Biochemist: The target is a GNAT family acetyltransferase from Catonella: MGTFLSGIKQNLCSNSLVLIKPIEDETDLWYAVEECKITSEQMEYVNPASFSVGRAYLAPENNVPCVIYNNENKRVGFISFRKIVLNKKGFNWSFFIDKNYQNKGLGRATAECAIKTLQKLDSNMPIFLTTEQNNELAQRLYII

The starting nanobody, numbered sequentially like the target, is: EVQLVESGGGLVQAGGSLRLSCVASGITDDLFLMAWYRQPPGNERDWVATIFDDTTYYADSVKGRFTVSRDNAKNTLYLQMNSLEPEDTATYYCWDVLNNIWGQGTLVTVSS

Structure prediction before any mutation:
């Protein structure tokens, strides 16, 4: 089965700081939706995890919500991988680190791991990085 | 909080060179994932280049002419622009992708 979820799982990387795991139980779901917090200012630039999980319910072939763990096996953040299939094909993500774990290199480590995962999945697909705050800022970064 | 300030723009003749600077202040992540964009007059903001760790990526329109670099000791991102053409005229912005912070921009005008 060549699902987006199975492709993500087969190509997930870890590094010395983080491990990314797809949400497959209620404990990780509860953490992502209810316990993982960011500042009010940061909420302006990222969708809540509940919205990303809702997208995965509506379109599981194109969305994989995950929990980020640190090297002490603590839940420290949320990331959702997205496959964009309309207009301009590519990968996207939305992620944030729990405010209690920020400024410890976890954002950088997550970005490294996520980019490598998506590149291993399909090296010919661009990775788009956007914000949801302003429609005029829907410009995207190509990494391929 | 990170703040970004671009500089180095100006008027230059076609075929000339400029180096833009983007100085980061506040707490940074070593400018790990940064990008340059440009906005030509009356147009949308276009991607120019990205630096991800030590790897650089360029739009086709600037490959071979533009080079991104950084100096972590100075918390500064650079864009070296060579062989400038009138279509390179734009306001150039740096973007810290992980912090979602943009600079104010610096205007580059390339005259024929």
């Amino acid at each position: 089965m060549g699902t987006f979820l199975s492709g993500i799982k087969q190509n997930l990387c870890s590094n010395s700081l983080v491990l990314i795991k797809p949400i497959e139980d209620e404990t990780d779901l509860w953490y992502a939706v209810e316990e993982c917090k960011i500042t009010s200012e940061q909420m302006e630039y990222v969708n809540p995890a509940s919205f990303s999980v809702g997208r995965a319910y509506l379109a599981p072939e194109n969305n994989v919500p995950c929990v980020i763990y640190n090297n002490e096996n603590k839940r420290v953040g949320f990331i959702s991988f997205r496959k964009i299939v309309l207009n301009k094909k590519g990968f996207n993500w939305s992620f944030f680190i729990d405010k209690n774990y920020q400024n410890k290199g976890l954002g950088r480590a997550t970005a490294e791991c996520a980019i490598k995962t998506l590149q291993k999945l399909d090296s010919n697909m661009p990775i788009f990085l956007t914000t949801e705050q302003n429609n005029e800022l829907a410009q995207r970064l190509y990494i391929i | 909080e990170v703040q970004l300030v671009e500089s180095g723009g100006g008027l230059v003749q076609a075929g000339g060179s400029l180096r833009l600077s983007c100085v980061a202040s506040g707490i940074t992540d070593d400018l790990f994932l940064m990008a340059w964009y440009r906005q030509p007059p009356g147009n949308e903001r276009d991607w120019v280049a990205t630096i991800f760790d030590d790897t650089t990526y360029y739009a086709d329109s600037v490959k071979g002419r533009f080079t991104v670099s950084r100096d972590n000791a100075k918390n500064t991102l650079y864009l070296q622009m060579n062989s400038l053409e009138p279509e390179d005229t734009a306001t150039y912005y740096c973007w810290d992708v992980l912090n979602n912070i943009w600079g104010q921009g610096t205007l580059v005008t390339v005259s024929s």

Structural biologist: Nothing here comes from an assay; structures and binding effects alike are computed.

Biochemist: How would F32L+Y57D change the interaction with the target?

Structural biologist: It would weaken it, the model predicts. The binder's F32 in CDR1 lies against target R108 and E112, and its Y57 in CDR2 against target I143 and I144. The variant has no reliable pose, but losing rings and placing a charge beside isoleucines could both hurt.

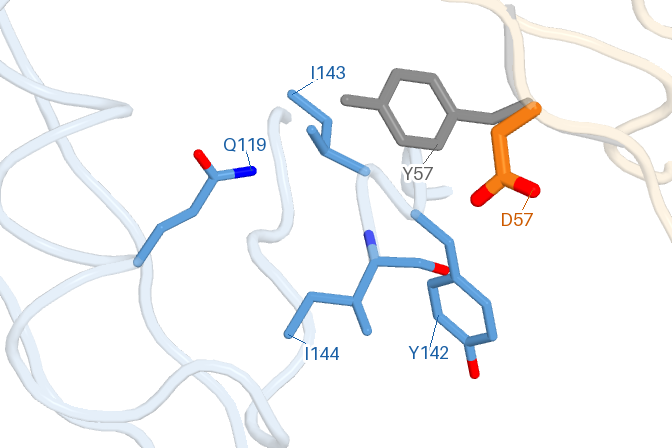
Y57D overlaid on the parent's pose near target I143 and I144, with the old side chain gray, the new orange and target residues blue. Dashes in these pictures mark polar contacts in a single prediction; some don't hold up in repeat predictions, and the text doesn't count them.

Biochemist: Does predicted binding get worse or better with L33H?

Structural biologist: Worse, most likely. This CDR1 leucine only grazes target L129 and L141, and with histidine the binder cannot be confidently placed. A polar ring may suit those greasy neighbors poorly.

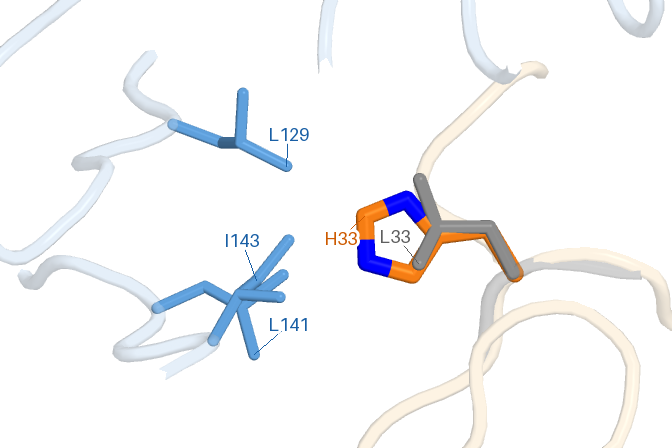
L33H overlaid on the parent's pose near target L129 and L141.

Biochemist: Does D53A+T55D+V97I+N100D bind less well than the parent sequence?

Structural biologist: Yes, less well by prediction, with no dependable pose. Alanine cannot keep the salt bridge from binder D53 to target R108, and N100D puts charge where CDR3 meets target Y45 and T131. The other two positions have little or no contact, but blame can't be assigned.

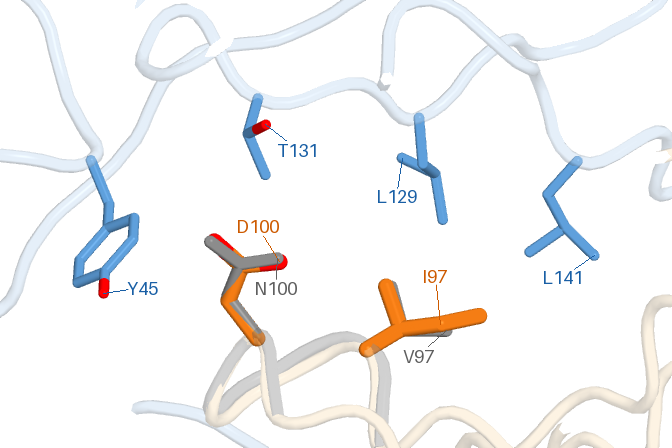
N100D and V97I overlaid on the parent's pose near target Y45, L129 and T131.

Biochemist: Does T50P+Y57L bring about stronger binding?

Structural biologist: No, modelled binding weakens, and the pose is uncertain. In the parent, these CDR2 residues rest on target L141, I143 and I144. Proline might distort the binder's strand, though neither change is tested alone.

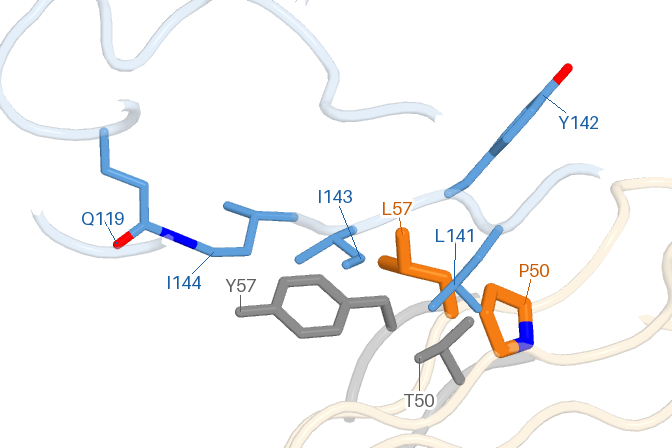
T50P and Y57L near target L141, I143 and I144.

Biochemist: Imagine a version differing only by N100I. How would its affinity compare?

Structural biologist: Much higher predicted affinity, so it becomes the parent sequence. Asparagine touches target Y45 and T131, whereas isoleucine nestles among Q42, Y45, V46 and F96, a largely nonpolar patch that plausibly prefers a hydrocarbon. The binder also gains a backbone hydrogen bond from N99 to target Q42, and its W102 settles against target Y45.

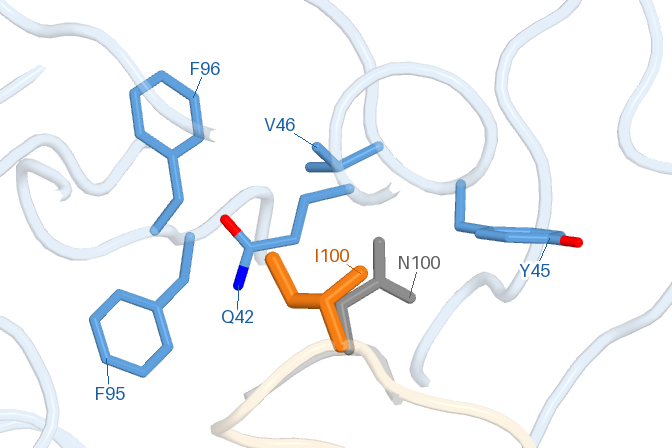
N100I beside target Q42, Y45, V46 and F96, with the old binder overlaid on the new pose.

Biochemist: What would Y57L+N99L do to the interaction?

Structural biologist: It is expected to strengthen it, and both changes carry forward. Binder L57 keeps target I143 but loses I144. In CDR3, L99 retains the backbone bond to target Q42 and adds contact with target N103, which now also hydrogen-bonds to the binder's backbone at G26 and T28. That extra anchoring may explain the gain.

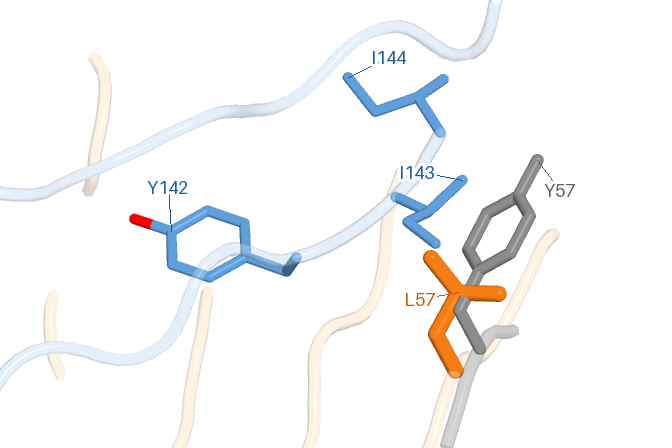
Y57L beside target Y142, I143 and I144.

Biochemist: Is binding better or worse with D54E+L57Y+V97I+I100N?

Structural biologist: Far worse, most likely, and no convincing pose emerges. Binder positions 54 and 97 contribute little contact, and 57 regains its tyrosine. I suspect the loss of I100 from the patch around target Y45, since that reverses an isolated gain.

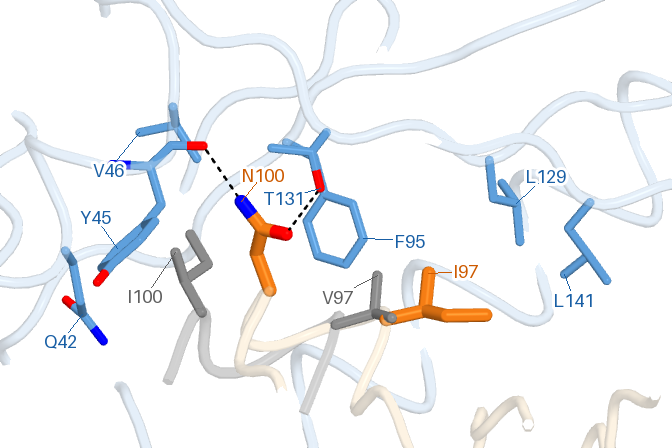
I100N and V97I near target Q42, Y45, V46 and L129.

Biochemist: Does L98F bind less well than the parent sequence?

Structural biologist: Yes, the prediction is weaker. Both side chains at this CDR3 position touch target F95, G107, R108 and A111, but binder L57 loses target I143. The larger ring may shift the binder slightly in this background.

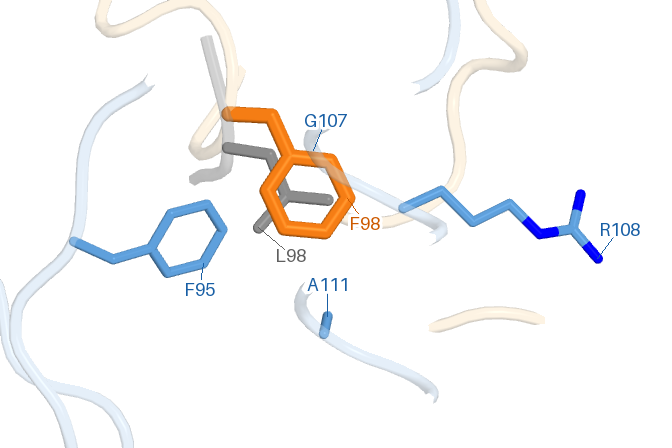
L98F among target F95, G107, R108 and A111.

Biochemist: Does L98Y give stronger binding?

Structural biologist: No, computed binding weakens sharply. Tyrosine keeps target F95 and G107 but loses R108 and A111. Binder F52 lets go of target I144, and binder L57 trades target I143 for L141. Perhaps the site accommodates a hydroxyl poorly.

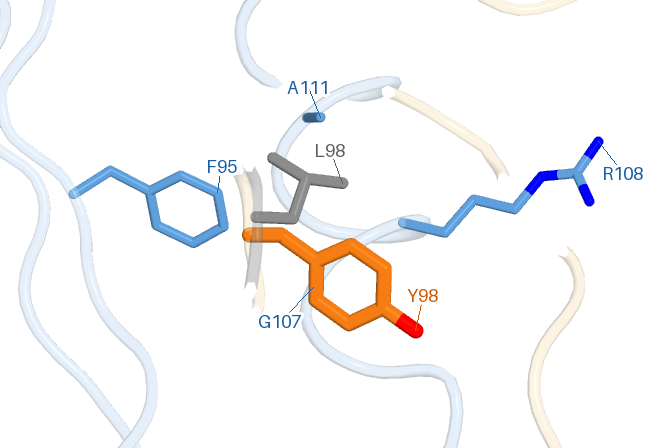
L98Y near target F95, G107, R108 and A111.

Biochemist: Suppose only G26N differs. How would affinity compare?

Structural biologist: Predicted affinity is roughly unchanged, and the parent sequence stays. This CDR1 position bonds to target N103 through its backbone, which asparagine does equally well. Binder F52 loses target I144 at little apparent cost.

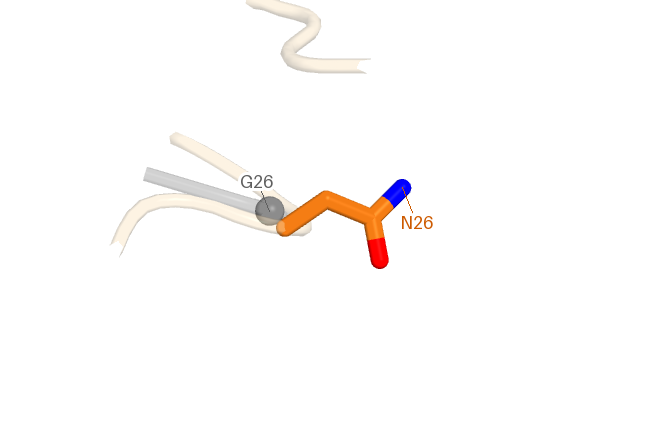
G26N, with no target residue near enough to draw.

Biochemist: How would D29N affect the interaction?

Structural biologist: It would greatly weaken it, by prediction. In CDR1, D29 touches target N103 and hydrogen-bonds to the backbone of K104 and G105. Asparagine merely brushes target G105 and R108, and the bonds from binder G26 and T28 vanish too. A carboxylate probably suits the backbone NH groups there better than a neutral amide.

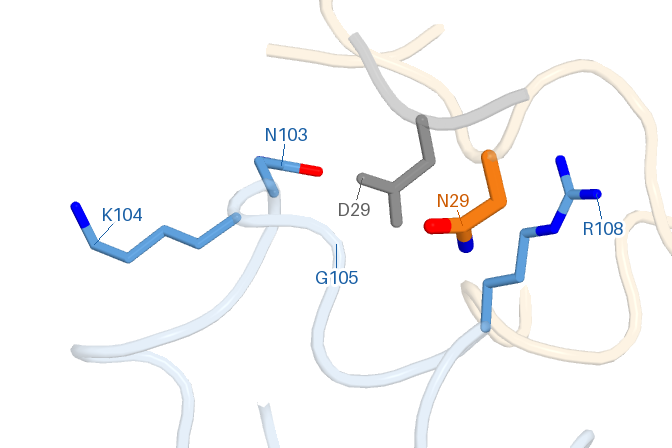
D29N near target N103, K104, G105 and R108.

Biochemist: Does binding get worse or better with F52W+L57T+L98F+L99N?

Structural biologist: Better, most likely, making this the parent sequence. In CDR2, W52 spans target A111, E112, I115 and I143, where phenylalanine reaches I115 and I144. Binder T57 swaps contact with target I143 for a hydrogen bond to the backbone of Y142. Binder F98 keeps leucine's partners, and N99 still bonds to target Q42. Framework Y37 and W47 gain bonds to the backbone of target Q139 and A138, while binder G26, T28 and N99 release target N103.

Since L98F alone is unfavorable, its companions may compensate or reposition it, but none earns individual credit.

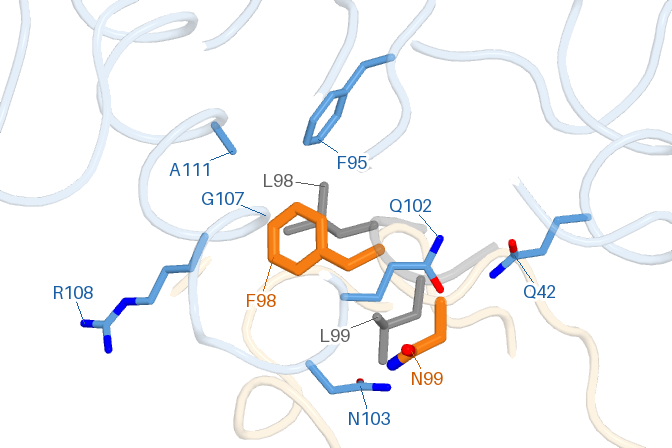
L98F and L99N near target Q42, F95, N103 and R108.

Biochemist: Does W52R bind less well than that parent?

Structural biologist: Yes, much less well in the model. Arginine keeps target I115 and hydrogen-bonds to the backbone of I143, but gives up A111 and E112, while binder T50 and T57 no longer rest on target Y142. A new salt bridge from binder D30 to target R108 doesn't compensate. Broad aromatic coverage seems to matter more.

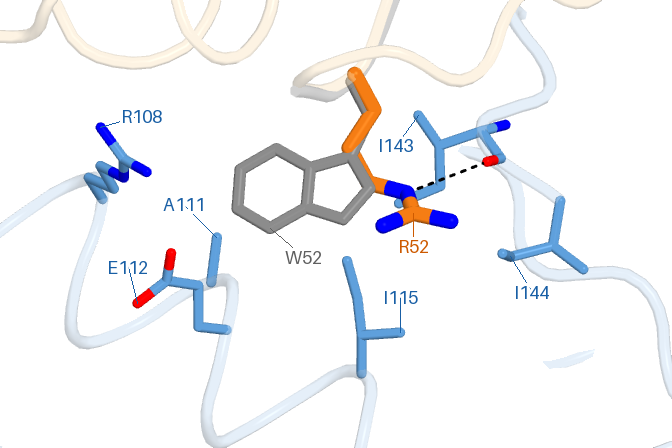
W52R near target A111, E112, I115 and I143.

Biochemist: Does W95H+F98R produce stronger binding?

Structural biologist: No, binding is predicted to fall steeply, without a trustworthy pose. Binder W95 in CDR3 normally covers target Y45 and T131, and histidine offers less surface. Arginine at binder position 98 would bring positive charge near target R108. Either could be responsible.

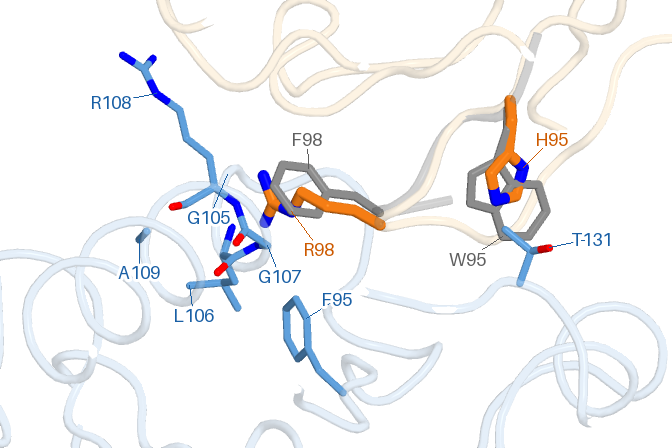
W95H and F98R overlaid on the parent's pose near target F95, R108 and T131.

Biochemist: Picture the parent with just I27Q. Where does its affinity fall?

Structural biologist: At a comparable predicted level, so it isn't kept. This CDR1 isoleucine has no consistent partner, while glutamine touches target N103 and bonds to it through the backbone. That contact evidently adds little.

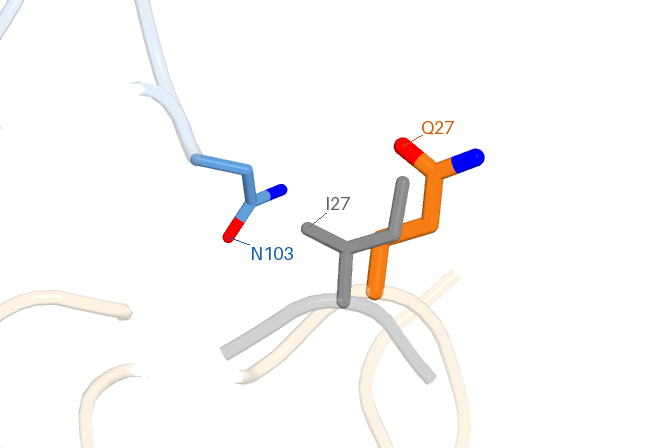
I27Q beside target N103.

Biochemist: How would I100T alter the interaction?

Structural biologist: It is predicted to weaken it. Isoleucine now touches target Q42 and Y45, and threonine keeps only Y45. Binder D29, W47 and V97 also lose contacts, despite a salt bridge gained from binder D30 to target R108. A smaller, more polar side chain probably fills the patch less well.

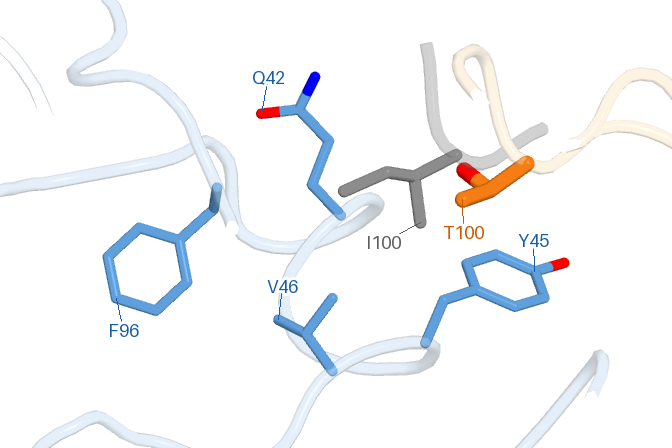
I100T near target Q42, Y45, V46 and F96.

Biochemist: Is binding worse or better with F98Y?

Structural biologist: Worse, most likely. The ring keeps the same partners, but binder D29 loses its bond to the backbone of target G105. Again the hydroxyl seems unwelcome, perhaps disturbing that nearby anchor.

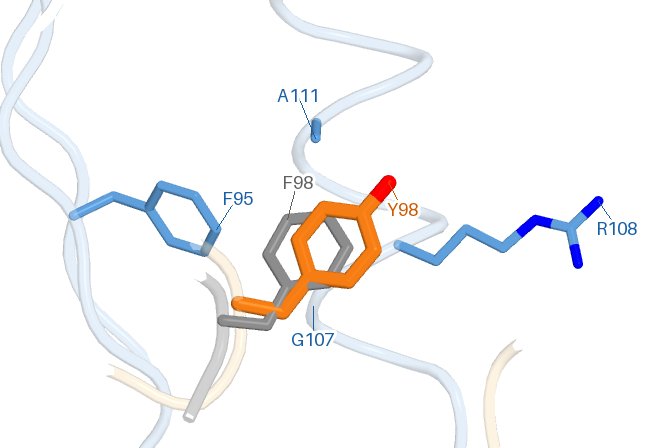
F98Y among target F95, G107, R108 and A111.

Biochemist: Does F32L+A35P+F98W+I100V bind less well than the parent sequence?

Structural biologist: Yes, far less well by prediction, and its placement is unresolved. The changes remove the binder's ring against target R108, put proline in a strand near target L141, enlarge the residue beside target F95 and trim the one against target Y45. Their effects can't be separated.

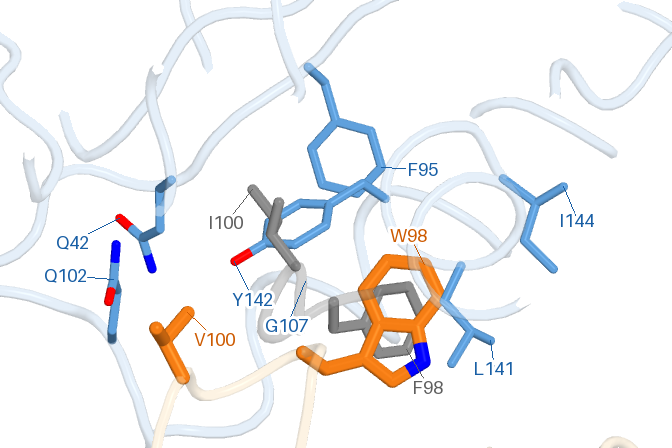
F98W and I100V, shown with target Q42, F95, G107 and L141.

Biochemist: Which design comes out best overall?

Structural biologist: The one from round twelve, with a confident pose and far better predicted binding than the start. Its net changes are F52W+Y57T+L98F+N100I: EVQLVESGGGLVQAGGSLRLSCVASGITDDLFLMAWYRQPPGNERDWVATIWDDTTTYADSVKGRFTVSRDNAKNTLYLQMNSLEPEDTATYYCWDVFNIIWGQGTLVTVSS

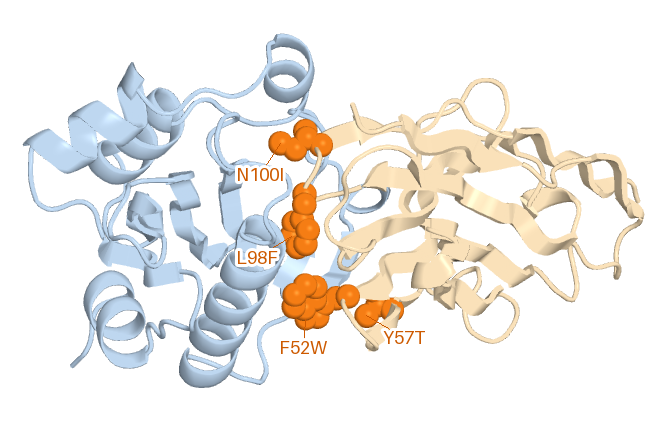
The final complex, with the target pale blue, the binder pale orange and side chains differing from the start as orange spheres.

Biochemist: So what does this target want from a binder?

Structural biologist: The predictions favor nonpolar and aromatic coverage, pinned by hydrogen bonds to the target's backbone. The clearest preferences are isoleucine at binder position 100, against target Q42 and Y45, and aspartate at 29, beside target G105. Position 52 suits a broad aromatic over target A111 and I115. Position 98, next to target F95, takes leucine or phenylalanine depending on the surrounding sequence.

In the best model, binder Y37, W47, T50 and T57 hydrogen-bond along the target's backbone between A138 and Y142, while binder W95 and W102 cover target Y45 and T131. Binder positions 26 and 27 tolerate the polar replacements tried.

The predictions argue against neutralizing the binder's D29, or using histidine at 33, arginine at 52, tyrosine at 98 or small polar residues at 100. Prolines in the binder's strands also look risky, though they appear only alongside other changes.